User: What surface of histidinol-phosphate transaminase does this nanobody cover?

Target sequence: MQVKDALVGERRRLMAALADVPYLEPYPSHANFILCKVQGRDAKGVKDALANKGIMVRHYAKKELSGFIRISVGKPEHTDALLEALHSI

Starting nanobody: QVQLVESGGGLVQAGGSLRLSCAASGSDGSIRFMGWYRQAPGKQRDFLAVIKEDGSTEYADSVKGRFTISRDNAKNTAYLQMNSLKVEDTAVYYCAARLSYEPSKTYWGQGTQVTVSS

Backbone model:
């Protein structure tokens, strides 16, 4: 199996699961990350809460991006940990 | 075209209860989840509660134990039972839905005003 095919499969799995997170609006992606609009919670607050659980996502203070987080597509066990954290914070 | 219509808002005394309804119509497929948000003047829209198609629920910490979301799948309707209301619960309450075939988009109702007086 090529690395590209594994990442595409994991991206699709992550995208489908993010659709069940009520405070995230995930944007379709062909990259190794998924951009999510955060609604009903503070985006930096989400990043910080995830970091306290050992889950790293990106948040940009720039005004146009301050309502978003970026989630990298990673290994399946990292996706599982991320999803558990998203539903517990 | 899906439409969400909220009802049940109004004026209520602190300590009182109110039940909001959100009827979804015009959906061509299943509704992944229905939820409730609120927005007070000058504040961002805040997530309150969500109920998924399988009946599972999630709540914001600020309303746990006071608010209960439920769903009538036959009527495509979600309900928000709000108990022990406080003045700080005063806001416009919005119904939201996520359709199974549009996982990237949240549909919103027009909102219903809830005013809690002391």
């Amino acid at each position: 199996m090529q690395v590209k095919d594994a990442l595409v499969g994991e991206r699709r799995r992550l995208m489908a699961a993010l659709a069940d997170v009520p405070y995230l609006e995930p944007y379709p992606s062909h990259a190794n990350f998924i951009l999510c609009k955060v609604q009903g919670r503070d985006a930096k607050g989400v990043k910080d809460a995830l970091a306290n659980k050992g889950i790293m996502v990106r948040h940009y203070a720039k005004k146009e991006l301050s309502g978003f987080i970026r989630i990298s597509v990673g290994k399946p066990e990292h996706t599982d940990a991320l999803l558990e954290a998203l539903h517990s914070i | 075209q899906v439409q969400l219509v909220e009802s049940g808002g109004g004026l209520v005394q602190a300590g009182g209860s109110l039940r909001l309804s959100c009827a979804a119509s015009g959906s061509d497929g299943s509704i992944r989840f229905m939820g409730w948000y609120r927005q007070a003047p000058g504040k961002q829209r805040d997530f309150l509660a969500v109920i998924k198609e399988d009946g599972s629920t999630e709540y914001a910490d600020s309303v746990k134990g006071r608010f209960t979301i439920s769903r009538d799948n036959a009527k495509n309707t979600a309900y928000l039972q709000m108990n022990s209301l406080k003045v700080e619960d005063t806001a416009v309450y919005y119904c939201a839905a996520r359709l199974s075939y549009e996982p990237s988009k949240t549909y919103w109702g027009q909102g219903t005003q809830v005013t809690v007086s002391s």

Model: It covers a helix end, loop and strand running from the target's Ala19 to Pro26, plus Gln39, Gly40 and His87 nearby. Numbering is sequential along each chain, not by an antibody scheme. Every structure and effect here is computed, with nothing measured in a lab.

User: With the starting nanobody as the reference, what is your verdict on the mutations Phe33Val, Arg98Lys and Ser104Tyr together?

Model: Favourable; predicted binding goes up. In CDR1, Val33 keeps the phenylalanine's contacts with target Asp20 and Pro22. In CDR3, Arg98 hydrogen-bonds to the target backbone at Ala19 and Leu24, whereas Lys98 reaches it at Leu18, Val21 and Leu24, an arrangement that suits a compact ammonium group. Tyr104 trades the serine's backbone bond at target Pro26 for one at Met15 and lies against Met15, Ala19 and Pro26. The credit cannot be divided, and all three mutations enter the reference.

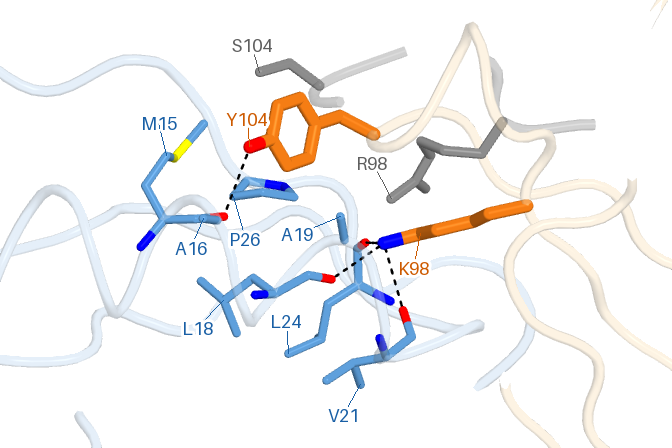
Arg98Lys and Ser104Tyr near target Met15, Leu18, Val21 and Leu24, with old side chains gray, new ones orange and target residues blue. Throughout, dashed lines are the polar contacts of just the one model drawn; the discussion ignores those that don't recur across predictions.

User: Is the Glu58Leu design a stronger binder?

Model: No, it is predicted to bind about as well. This CDR2 position rests against target His87 with either side chain, which suggests that the charge adds little. The reference keeps Glu58.

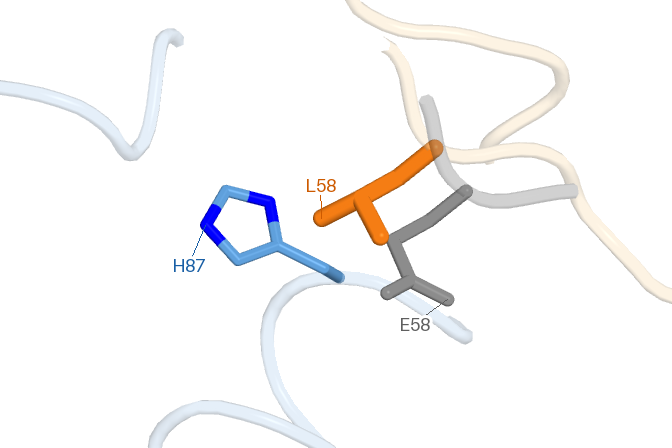
Glu58Leu beside target His87.

User: True or false: Glu58Ala would outperform the reference.

Model: True, it is predicted to outperform it. Alanine only grazes target His87, where glutamate leans on it, so added contact cannot explain the gain. Since leucine brings no benefit, a small side chain may simply fit more easily. Ala58 joins the reference.

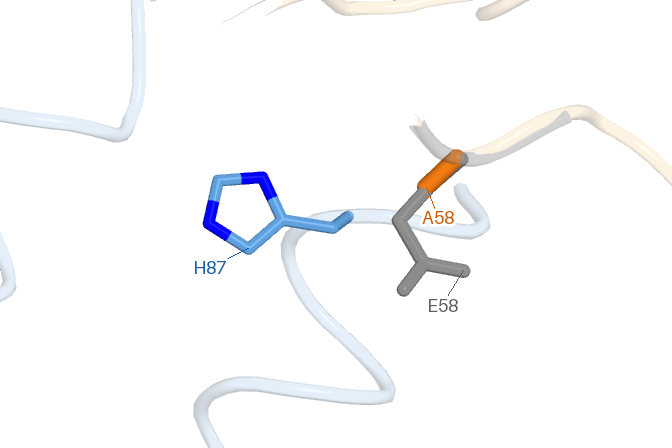
Glu58Ala beside target His87.

User: I need a binder at least as good as the reference. Does Gly29Ser with Lys52Leu and Thr106Val clear that bar?

Model: Yes, it roughly matches it in predicted binding. Binder residue 29 has no lasting target contact either way, and Leu52 meets target Asp20 as the lysine does. In CDR3, Val106 loses the threonine's hydrogen bond to the backbone of target Pro22 but adds contact with Tyr23 and Leu24, possibly an even trade. The reference is unchanged.

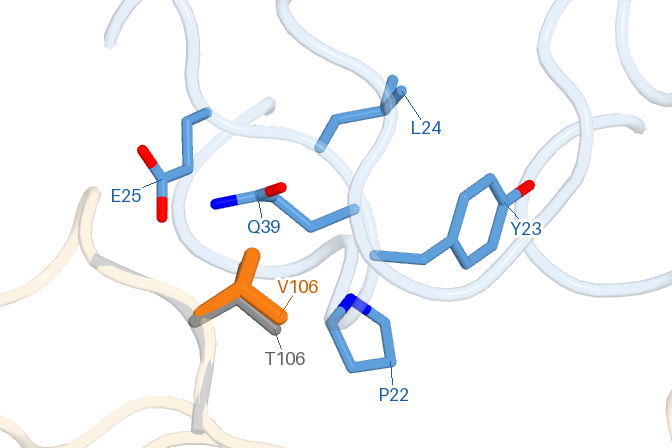
Thr106Val among target Pro22, Tyr23, Leu24, Glu25 and Gln39.

User: What would you expect from Ala96Asn, Lys98Arg, Tyr104Arg and Thr106Tyr?

Model: Expect much weaker binding, with no reliable placement on the target. In the reference, binder Ala96, Lys98 and Thr106 all border target Pro22, while Tyr104 lies over the helix end. Three larger side chains around that proline may crowd it, but no single mutation can be blamed.

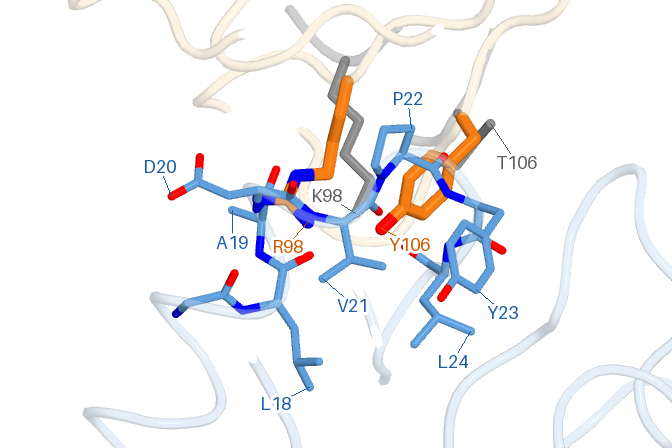
Thr106Tyr and Lys98Arg laid onto the earlier design's pose, near target Ala19, Val21, Pro22 and Leu24.

User: Is Gly35Tyr expected to increase affinity?

Model: No; a large decrease is expected, and the complex no longer forms convincingly. The binder's Gly35 sits just at the edge of target Pro22. An aromatic ring there probably takes space the proline needs, or disturbs the nanobody's own packing.

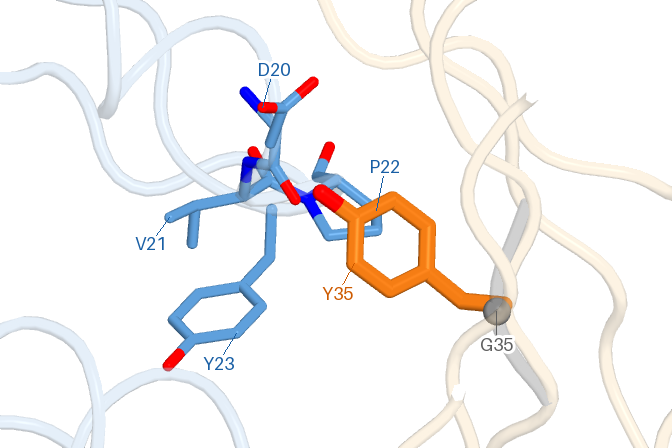
Gly35Tyr laid onto the earlier design's pose, near target Asp20, Val21, Pro22 and Tyr23.

User: What verdict would you give Lys105Arg?

Model: Neutral; predicted binding is flat. Either side chain at this CDR3 position only brushes target Glu25, with no salt bridge despite the opposite charges. The reference retains Lys105.

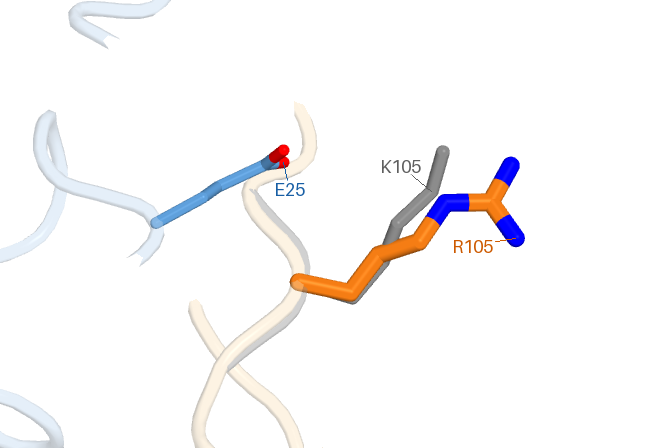
Lys105Arg beside target Glu25.

User: Does Tyr104Arg on its own make a stronger binder?

Model: No, it is predicted to be weaker. Arginine touches target Pro26 and Pro28, giving up the tyrosine's backbone bond to Met15 and its contacts with Met15 and Ala19. Binder Arg32 gains a bond to the backbone of target Ala16, and binder Lys52 a salt bridge with target Asp20, but these apparently do not replace a ring covering that nonpolar patch.

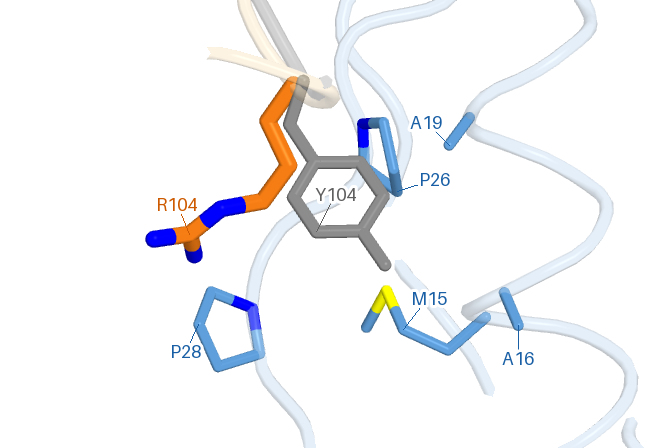
Tyr104Arg near target Met15, Ala19, Pro26 and Pro28.

User: True or false: Arg32Asp, Gly35Gln, Ala58Gly and Pro103Glu together would outperform the reference.

Model: False, the design is predicted to underperform badly and finds no dependable binding position. Binder Arg32 forms a salt bridge with target Asp20, so aspartate would replace attraction with repulsion. Gln35 also adds bulk near target Pro22, while binder Ala58 and Pro103 have little contact to lose. Charge and crowding are both plausible causes.

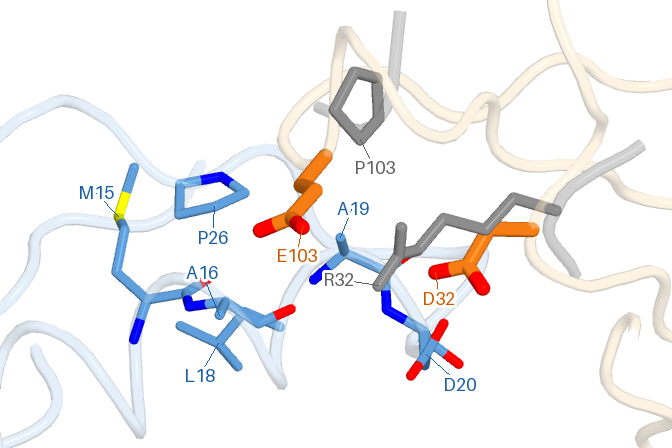
Arg32Asp and Pro103Glu laid onto the earlier design's pose, near target Ala16, Ala19, Asp20 and Pro26.

User: Does Arg32Glu with Val33Asn, Lys105Tyr and Thr106His at least equal the reference?

Model: No, it falls far short in the prediction, and its docking is too uncertain to give new contacts. Glu32 would again face target Asp20 with a like charge, Asn33 would put a polar group against target Pro22, and His106 would need more room than threonine. Binder Lys105 has little contact to give up. The separate effects remain unknown.

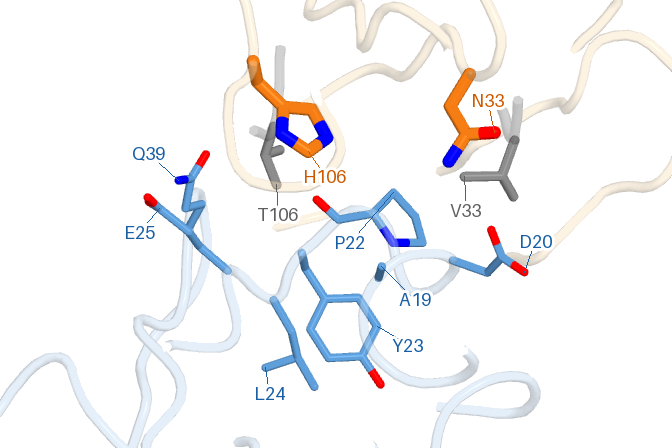
Thr106His and Val33Asn near target Asp20, Pro22, Glu25 and Gln39.

User: What should I expect if Gly35Val, Ala96Glu and Tyr104Val are applied?

Model: Expect far weaker binding, without a trustworthy arrangement of the two chains. Val35 and Glu96 enlarge two small residues bordering target Pro22, and one adds a charge. Val104 cannot make the tyrosine's side-chain hydrogen bond to target Met15. Any of these could contribute.

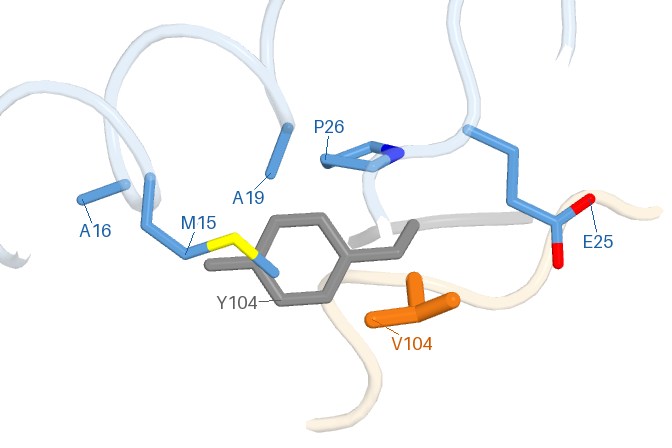
Tyr104Val near target Met15, Ala19 and Pro26.

User: Are Arg32Glu, Gly35Arg, Lys98Val and Thr106Asp expected to raise affinity?

Model: No; a steep drop is expected, with no credible bound structure. Valine cannot supply Lys98's hydrogen bonds to the target backbone. Glu32 and Asp106 would bring negative charge near target Asp20 and Glu25, and Arg35 would add bulk by target Pro22. None is isolated as the cause.

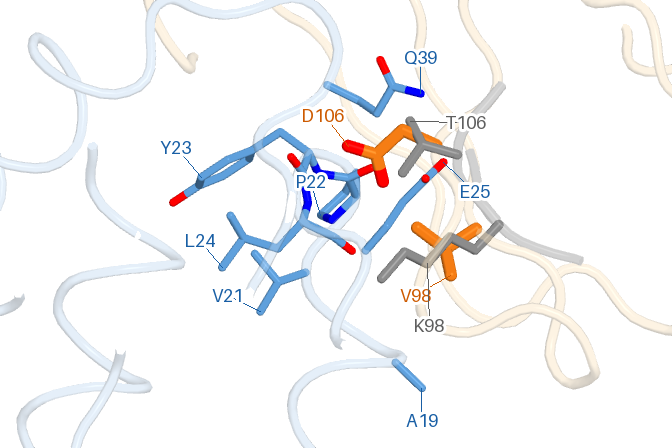
Thr106Asp and Lys98Val laid onto the earlier design's pose, near target Val21, Pro22, Leu24 and Glu25.

User: What is the verdict on Tyr104Asn?

Model: Unfavourable; predicted binding goes down. Asparagine only skims target Glu25 and Pro26, and the tyrosine's contacts with Met15 and Ala19 disappear. With both a long charged residue and a short polar one doing worse, the site seems to reward tyrosine's combination of a broad ring and a far-reaching hydroxyl.

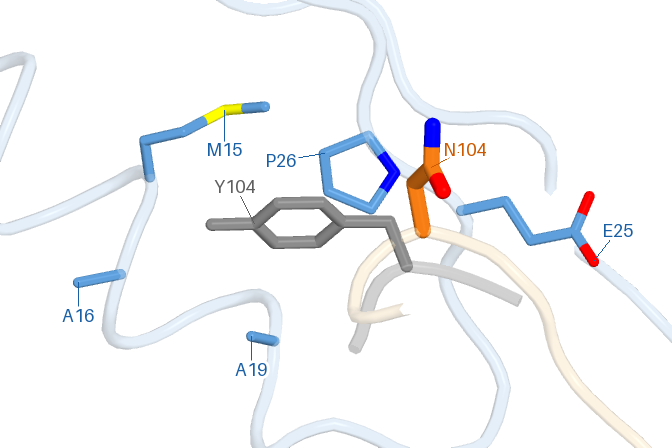
Tyr104Asn near target Met15, Ala19, Glu25 and Pro26.

User: Is the design with Val33Ile, Val50Gly and Thr106Ile a stronger binder?

Model: No, it is predicted to be much weaker. Ile33 keeps the valine's contacts, but Gly50 in CDR2 loses target His87 and nearly all contact with Pro22. Ile106 stays by target Glu25 and Gln39 while losing the threonine's hold on Pro22. In the framework, binder Tyr37 and Phe47 gain contacts with that proline as Arg45 loses its bonds to target Gly40 and Arg41. This suggests the nanobody sits differently, though which mutation moves it is unclear.

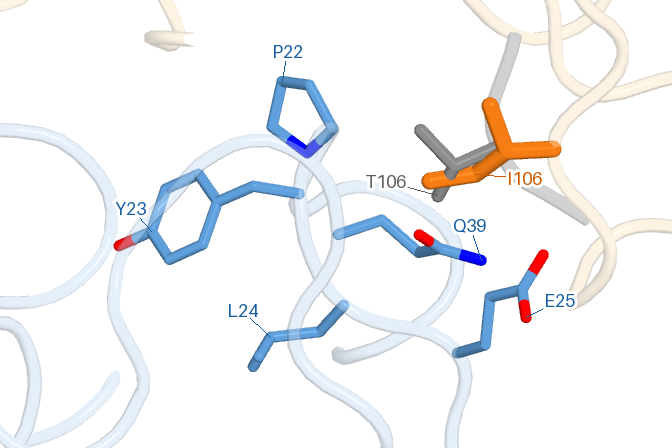
Thr106Ile among target Pro22, Tyr23, Leu24, Glu25 and Gln39.

User: True or false: Gly29Ser, Lys52Leu, Tyr101Ala and Thr106Val together would outperform the reference.

Model: True, the design is predicted to outperform it. As before, Ser29 has no lasting contact, Leu52 meets target Asp20, and Val106 exchanges a hydrogen bond for wider contact along target Pro22 to Glu25. Those three mutations only tie without Tyr101Ala, so it makes the difference in this setting. Neither tyrosine nor alanine at that CDR3 position steadily touches the target, so contacts do not explain why. All four enter the reference.

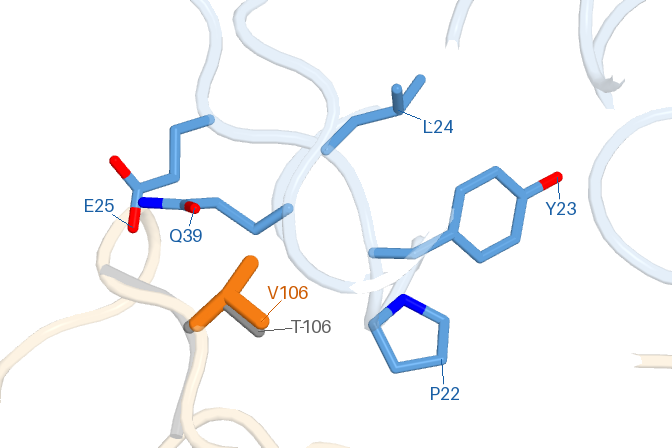
Thr106Val beside target Pro22, Tyr23, Leu24, Glu25 and Gln39.

User: Does Val106Asn clear the bar set by this reference?

Model: No, its predicted binding falls far short. Asparagine hydrogen-bonds to the backbone of target Pro22 and keeps the main-chain bond to Glu25, but loses the valine's close fit along Pro22 to Glu25. Threonine makes a similar bond and is tolerated, so the compact, branched shape it shares with valine probably matters more than hydrogen bonding.

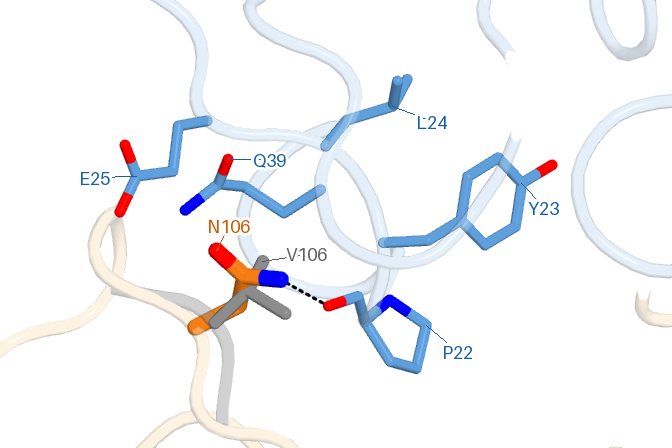
Val106Asn among target Pro22, Tyr23, Leu24, Glu25 and Gln39.

User: Which design is best overall?

Model: The one carrying Gly29Ser, Phe33Val, Lys52Leu, Glu58Ala, Arg98Lys, Tyr101Ala, Ser104Tyr and Thr106Val. It is predicted to bind far better than the start, with a confidently modelled interface.

Its sequence: QVQLVESGGGLVQAGGSLRLSCAASGSDSSIRVMGWYRQAPGKQRDFLAVILEDGSTAYADSVKGRFTISRDNAKNTAYLQMNSLKVEDTAVYYCAAKLSAEPYKVYWGQGTQVTVSS

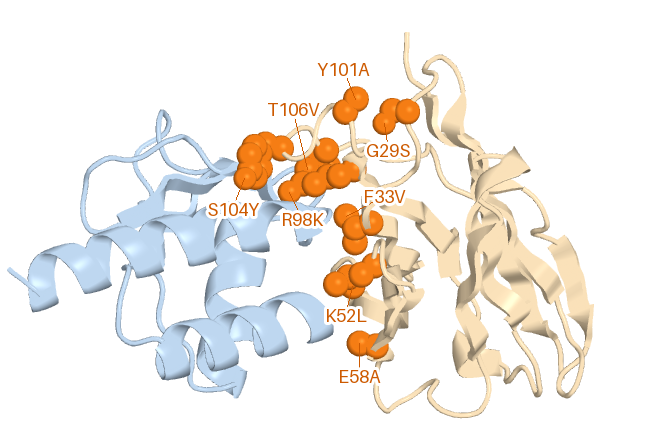
The whole final complex, with the target pale blue, the binder pale orange and side chains that differ from the start as orange spheres.

User: What does this target want from a binder?

Model: The predictions favor a close fit around target Pro22 and hydrogen bonds to the exposed backbone nearby. On the binder, that means tyrosine at 104 to cover the target's helix end and valine or threonine at 106 against its strand. The best design also has Lys98 bonding to the target backbone, Val33 against target Pro22 and Arg32 paired with target Asp20, though none of these is varied alone. Framework residues Tyr37, Arg45 and Trp108 hold the target's Gln39 to Arg41 loop, and Phe47 meets its C-terminal end. Alanine is favored at binder position 58 and, in the setting tried, at 101.

The predictions argue against tyrosine at binder position 35, arginine or asparagine at 104, and asparagine at 106. Less certainly, because the evidence comes from combined mutations, they also disfavor other side chains at 35, larger ones at 96, glycine at 50 and acidic residues facing target Asp20 or Glu25.